# Reshaping a nanobody against a C40 family peptidase

The starting design is a 118-residue nanobody with no reliably predicted position on its target, a C40 family peptidase from Alcaligenaceae (possibly a single domain of it).

Target sequence: MVTRQQLVDEARTWLDVPWRHLGRNRAGIDCVGLGVEVLKSLDLPWHDVPSYSSTPHAGLIAHIKQVCDPIKITDIQPGDVLVFRTAHYPFHVGMVSEKYGKLHVIHATAARRKVVEEPFAHELVGNVTHAFRIRGIE

Starting nanobody: EVQLVESGGGLVQAGGSLRLSCAASGSILSENDNRWYRQAPGKQRELVASIRPVGTPYYVDSVKGRFTISRDNAENTLYLQMNSLKPEDTAVYYCWDHDSLGKNTRYWGQGTQVTVSS

Modelled complex:
Amino acid sequence: MVTRQQLVDEARTWLDVPWRHLGRNRAGIDCVGLGVEVLKSLDLPWHDVPSYSSTPHAGLIAHIKQVCDPIKITDIQPGDVLVFRTAHYPFHVGMVSEKYGKLHVIHATAARRKVVEEPFAHELVGNVTHAFRIRGIE
Amino acid sequence: EVQLVESGGGLVQAGGSLRLSCAASGSILSENDNRWYRQAPGKQRELVASIRPVGTPYYVDSVKGRFTISRDNAENTLYLQMNSLKPEDTAVYYCWDHDSLGKNTRYWGQGTQVTVSS
């Protein structure tokens, strides 16, 4: 059974990969692509969206629910998935990690033009809308 | 056709060192993501280390400071230098190659056994 640490370790292999809209490889990846490629690499069930619709909140949440169960934001642990509202996309997603005893988020972000791991603080905390747990772990 | 052939495994006492090699044909490792995985009996296959065309290598916590992943681009060969080996490192070690820019296909080697005795 895949563990939370294996999820975080897999996501961390993507650090510094450039951000690219609809990207799905090491030349470029976006926030959805990172989640899909992590699941693929760990041989977990995955579901990809070939393009993002004009109502991406509903579509993205439905897509995530294909492979994840909703959880309370207060119950997040490393390996869980967070959904954020951003100015450029209706949804943005990242994976929870822990670093220096504090929660962080691993995500591909256009603002930083690459995959980063940054503290779960400030704007990220204020913009979280949903939390999910990947099925088939632990 | 991509082929990955691991070598360098064996029996070693705790505290010892081994260097694993993975010779590749049909793929150019320097253009791809390469990893070492390992699988102990009765356990799931787990990531050990990862190296990409750019950026620093990634290591899981259990091997940091003891293992070094590297690549010889001229010989098209991936390496894993394993120092300060522990009985917990006993596993079959697998080479892994991912051509994410091309066919987006993942290739596995046959594995090489590493056994660390106390």

Every structure and binding outcome here is computed rather than measured. Residues are numbered sequentially along each chain, not by an antibody scheme. Each mutant carries replacements in the nanobody and is compared with the parent, the best design so far.

## 1. S100L+L101F

Problem: Could S100L+L101F give the binder a tighter hold on the target?

Solution: No, a looser hold is predicted. CDR3 trades a small polar serine for leucine and the neighbouring leucine for an aromatic ring. Neither design has a dependable placement, so contacts cannot explain why the more hydrophobic loop fares worse.

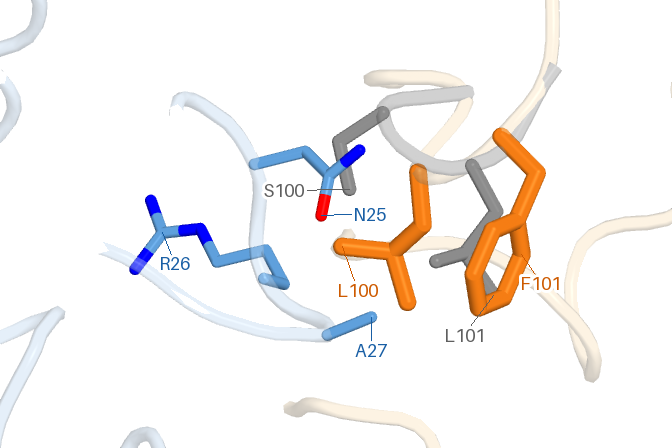
S100L+L101F with target N25, R26 and A27, showing old side chains in gray, new ones in orange and target residues in blue. The close-ups each come from a single predicted structure, whose polar contacts are dashed; the text counts only contacts that most of the models share.

## 2. R35Y+Y58R

Problem: What is the expected binding outcome of R35Y+Y58R?

Solution: Probably diminished binding. A positive charge moves from CDR1 to CDR2, and an aromatic ring moves the other way. The binding site remains uncertain, and the starting design stays the parent.

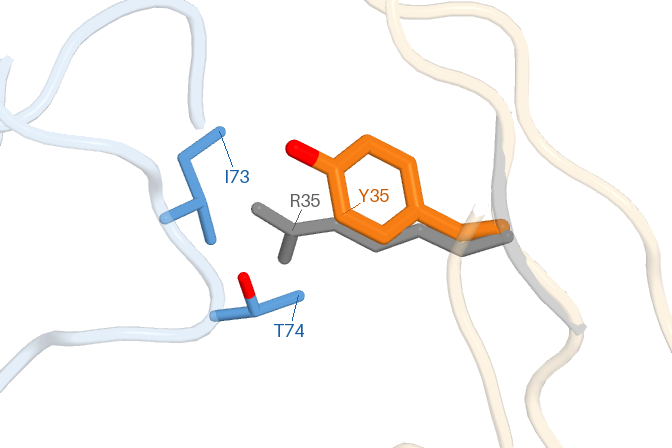
R35Y with target I73 and T74, the old binder laid onto the new pose.

## 3. R52M+L101H

Problem: Judge the R52M+L101H mutant: does binding to the target drop?

Solution: Yes, predicted binding drops. Methionine removes a CDR2 charge while keeping a long side chain, and histidine makes CDR3 more polar. There are no trustworthy contacts to interpret.

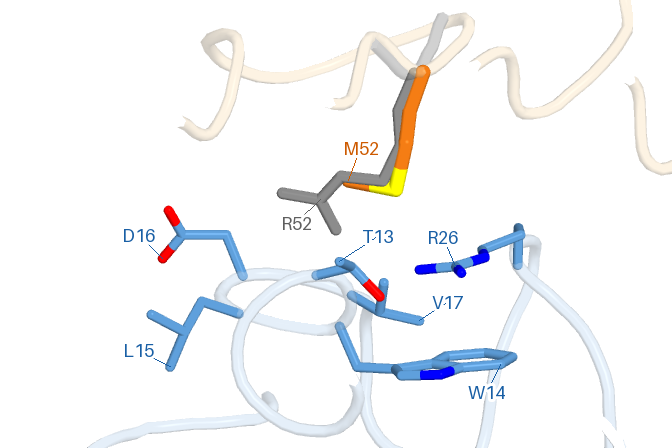
R52M with target T13 through V17 and R26.

## 4. R35I+R106W

Problem: If R35I+R106W were made, would binding to the target suffer?

Solution: Yes, binding is expected to suffer. Arginines in CDR1 and CDR3 give way to hydrophobic side chains. The nanobody still finds no clear position, leaving the cause open.

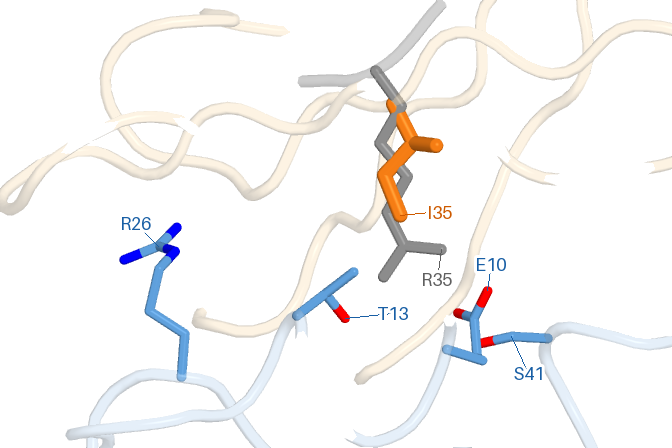
R35I with target E10, T13, R26 and S41.

## 5. D33E+R52M

Problem: Could D33E+R52M tighten the binder's hold?

Solution: No, the modelled hold is looser. The acidic side chain in CDR1 grows by a carbon, and methionine again replaces the CDR2 arginine. With placement unresolved and both changed together, neither can be blamed alone.

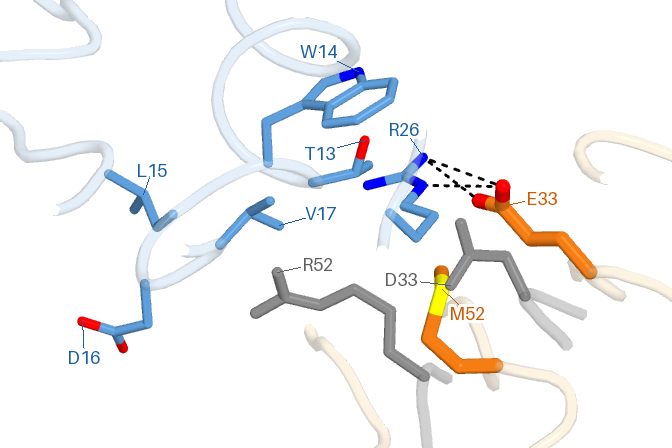
D33E+R52M with target T13 through V17 and R26.

## 6. R52N

Problem: What binding outcome is expected from R52N?

Solution: Greatly improved binding is predicted. The nanobody now takes a defined position, with N52 in CDR2 hydrogen bonding to the backbone of target T13 and L15, where a helix gives way to a loop. Asparagine's short amide can both donate and accept hydrogen bonds, and it plausibly allows a close approach that the long arginine hinders. This mutant becomes the parent.

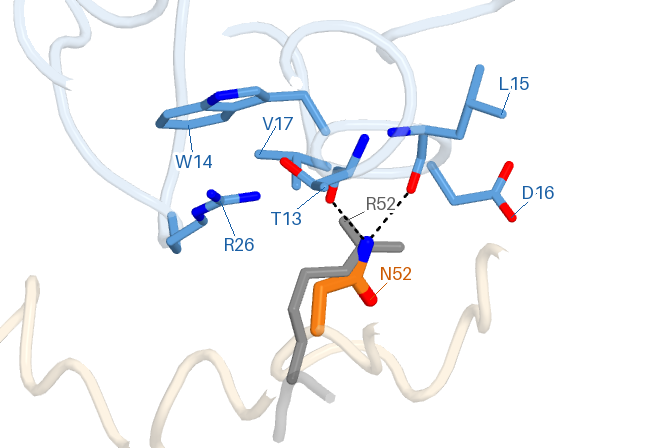
R52N with target T13 through V17 and R26.

## 7. T56W+Y58Q

Problem: Judge the T56W+Y58Q mutant: does binding drop?

Solution: Yes, predicted binding drops steeply. In the parent's CDR2, T56 rests against target L15 and D16 and hydrogen bonds to D16. Binder Y58 lies against target D9 and R12 and hydrogen bonds to D9. The mutant loses its defined position, perhaps because tryptophan crowds the target loop or glutamine lacks the ring's broad surface.

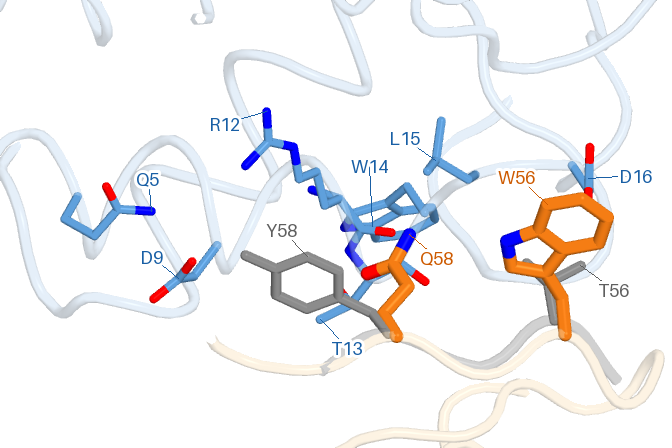
T56W+Y58Q laid onto the parent's pose, with target D9, R12, L15 and D16.

## 8. R106G

Problem: If R106G were made, would binding suffer?

Solution: No, it is predicted to hold about steady. R106 in CDR3 only grazes target S41, and glycine makes no lasting contact. Elsewhere, binder S100 settles against target N25 and gains a hydrogen bond to the backbone of target R26. The binder's arginine appears dispensable, but the replacement is not kept.

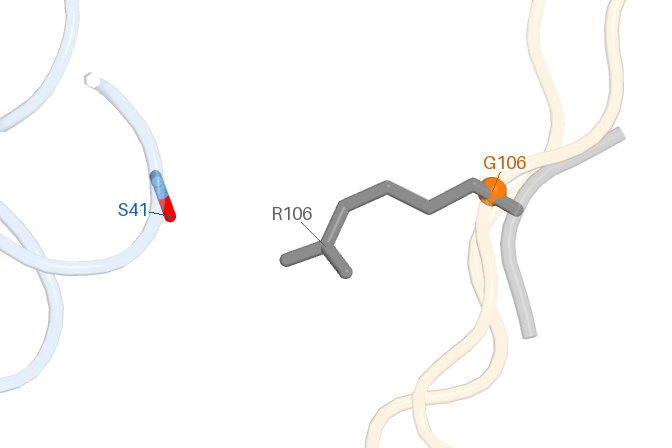
R106G with target S41.

## 9. S50I+Y58M

Problem: Could S50I+Y58M give the binder a tighter hold?

Solution: No, the computed hold is far looser, and the placement becomes uncertain. In CDR2, S50 just brushes target T13, where isoleucine may be too bulky. Methionine lacks the ring and hydroxyl with which binder Y58 meets target D9 and R12. Either change could account for the loss.

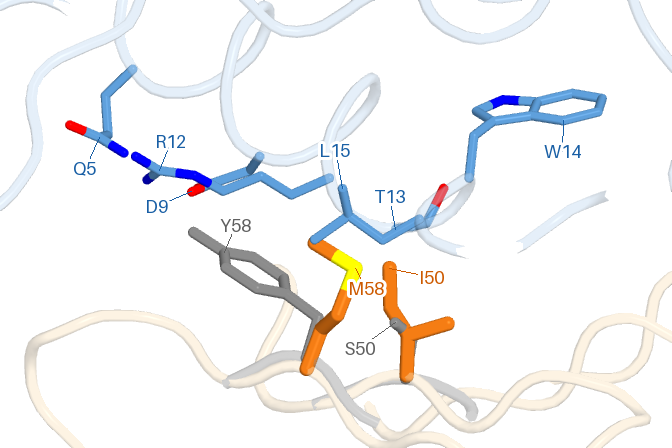
S50I+Y58M laid onto the parent's pose, with target D9, R12 and T13.

## 10. N52K+L101Q

Problem: What is the expected binding outcome of N52K+L101Q?

Solution: Probably much diminished binding, with no reliable position. Lysine removes the amide that bonds to the backbone of target T13 and L15, returning a long, positive side chain to binder position 52. That fits the earlier result with arginine, although glutamine may also disturb the contact of CDR3's L101 with target N25, R26 and A27.

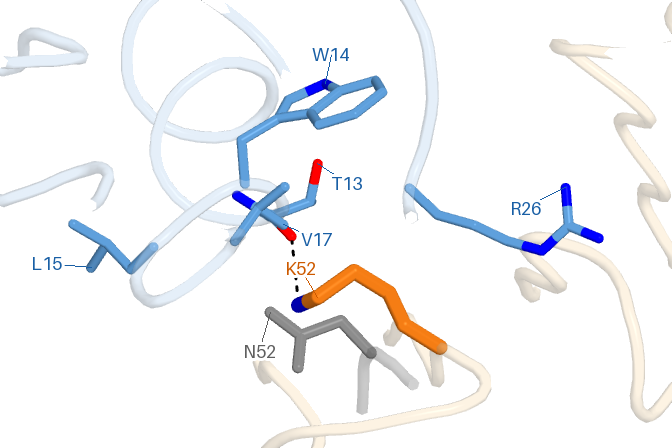
N52K with target T13, W14, L15, V17 and R26.

## 11. D33E+S100R

Problem: Judge the D33E+S100R mutant: does binding drop?

Solution: Yes, modelled binding falls sharply, and the interface is no longer well defined. In the parent, D33 in CDR1 forms a salt bridge with target R26, while S100 in CDR3 skims target N25 and R26. Glutamate keeps the charge but may overreach, and the new arginine may be repelled by target R26.

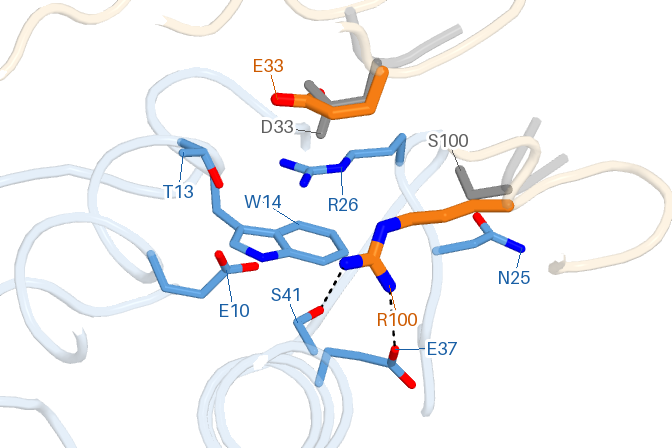
D33E+S100R with target residues including E10, N25 and R26.

## 12. P53S+R106K

Problem: If P53S+R106K were made, would binding suffer?

Solution: No, binding is predicted to improve. P53 in CDR2 leans on target R26, whereas serine hydrogen bonds to that residue's backbone, supplying a donor that proline lacks. Binder K106 stays peripheral, lightly touching target K40 and S41. Binder R35 also gains contact with target T13, and binder S100 bonds to the target R26 backbone. The added bonds plausibly help, though neither replacement is tested alone. Both are carried forward.

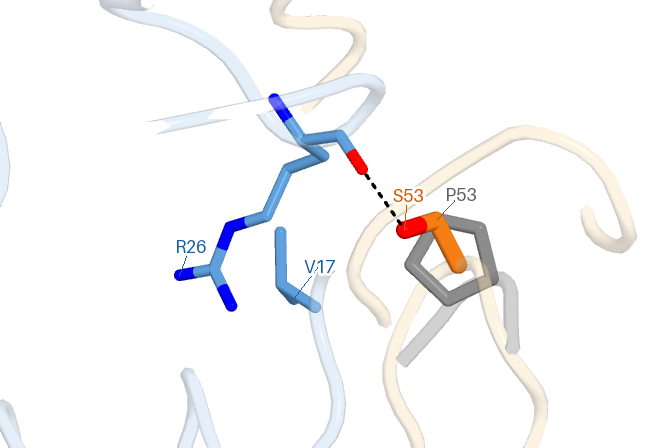
P53S with target V17 and R26.

## 13. T56G+Y58R

Problem: Could T56G+Y58R tighten the hold on the target?

Solution: No, a much looser hold is predicted, without a dependable placement. Glycine removes the CDR2 hydroxyl available to bond with target D16. The parent's Y58 hydrogen bonds to target D9 and R12 and lies against both. Arginine could in principle pair with that aspartate, but it may also repel target R12.

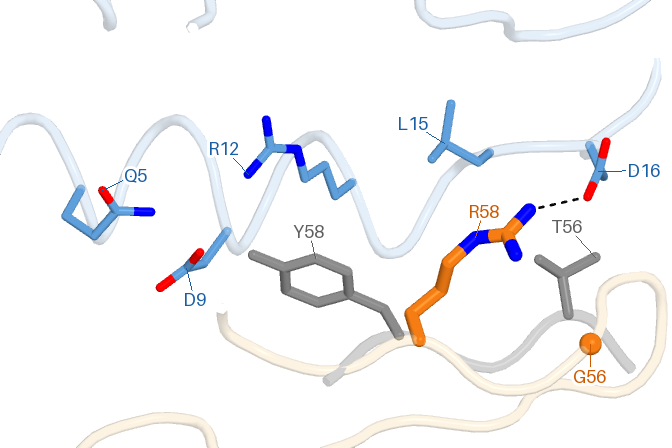
T56G+Y58R with target D9, R12, L15 and D16.

## 14. E31G+S100K

Problem: What binding outcome is expected from E31G+S100K?

Solution: Improved binding is predicted. In CDR3, the parent's S100 hydrogen bonds to the backbone of target R26. Lysine bonds there through its own backbone and also rests against target R26 and A27, so its length may matter more than its charge. Binder S53 gains close contact with target R26, while binder L101 lets go of target N25 and A27. Position 31 in CDR1 has no stable contact before or after, though glycine could act indirectly through loop flexibility. Both replacements join the parent.

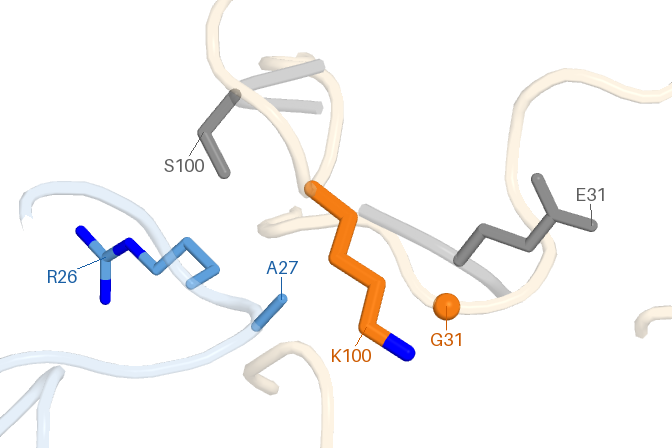
E31G+S100K with target R26 and A27, the old binder laid onto the new pose.

## 15. V54R+T56H

Problem: Judge the V54R+T56H mutant: does binding drop?

Solution: Yes, computed binding drops heavily, and the nanobody's position becomes unclear. In the parent's CDR2, V54 and T56 both sit against target D16, with the threonine hydrogen bonding to it. Arginine looks complementary to an aspartate, but the larger side chains may spoil a close fit. The parent stays.

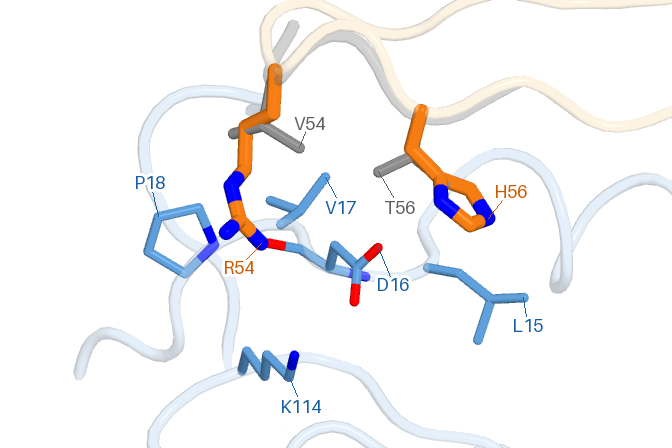
V54R+T56H laid onto the parent's pose, with target L15 through P18 and K114.

## What this target wants from a binder

The best design is E31G+R52N+P53S+S100K+R106K, with a confidently modelled interface and far better predicted binding than the start.

Final nanobody: EVQLVESGGGLVQAGGSLRLSCAASGSILSGNDNRWYRQAPGKQRELVASINSVGTPYYVDSVKGRFTISRDNAENTLYLQMNSLKPEDTAVYYCWDHDKLGKNTKYWGQGTQVTVSS

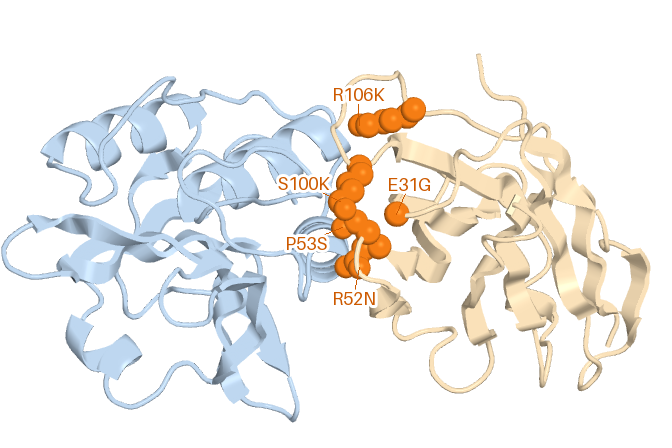
The whole final complex, with the target pale blue, the binder pale orange and side chains that differ from the start as orange spheres.

The predictions favor compact polar side chains in CDR2 that reach the target's backbone. The clearest case is binder N52, which bonds to target T13 and L15 and gives the only gain traced to a single replacement. Binder S53 similarly bonds to target R26. Around them, the favored design keeps a small S50 against target T13, modest V54 and T56 against target D16, and the ring and hydroxyl of Y58 against target D9 and R12.

CDR1 supplies complementary charges: binder D33 pairs with target R26, and binder R35 pairs with target E10 and bonds to target T13, despite lying near the like charge of target R26. In CDR3, K100 lies along target R26 and A27. Binder positions 31 and 106 make little or no direct contact.

The predictions argue against long side chains at binder position 52, extra bulk at 50, 54 or 56, and giving up D33, R35, T56 or Y58. Most of these cautions come from paired replacements, so they mark likely risks. Overall, the models favor a close, hydrogen-bonded fit over added hydrophobic bulk.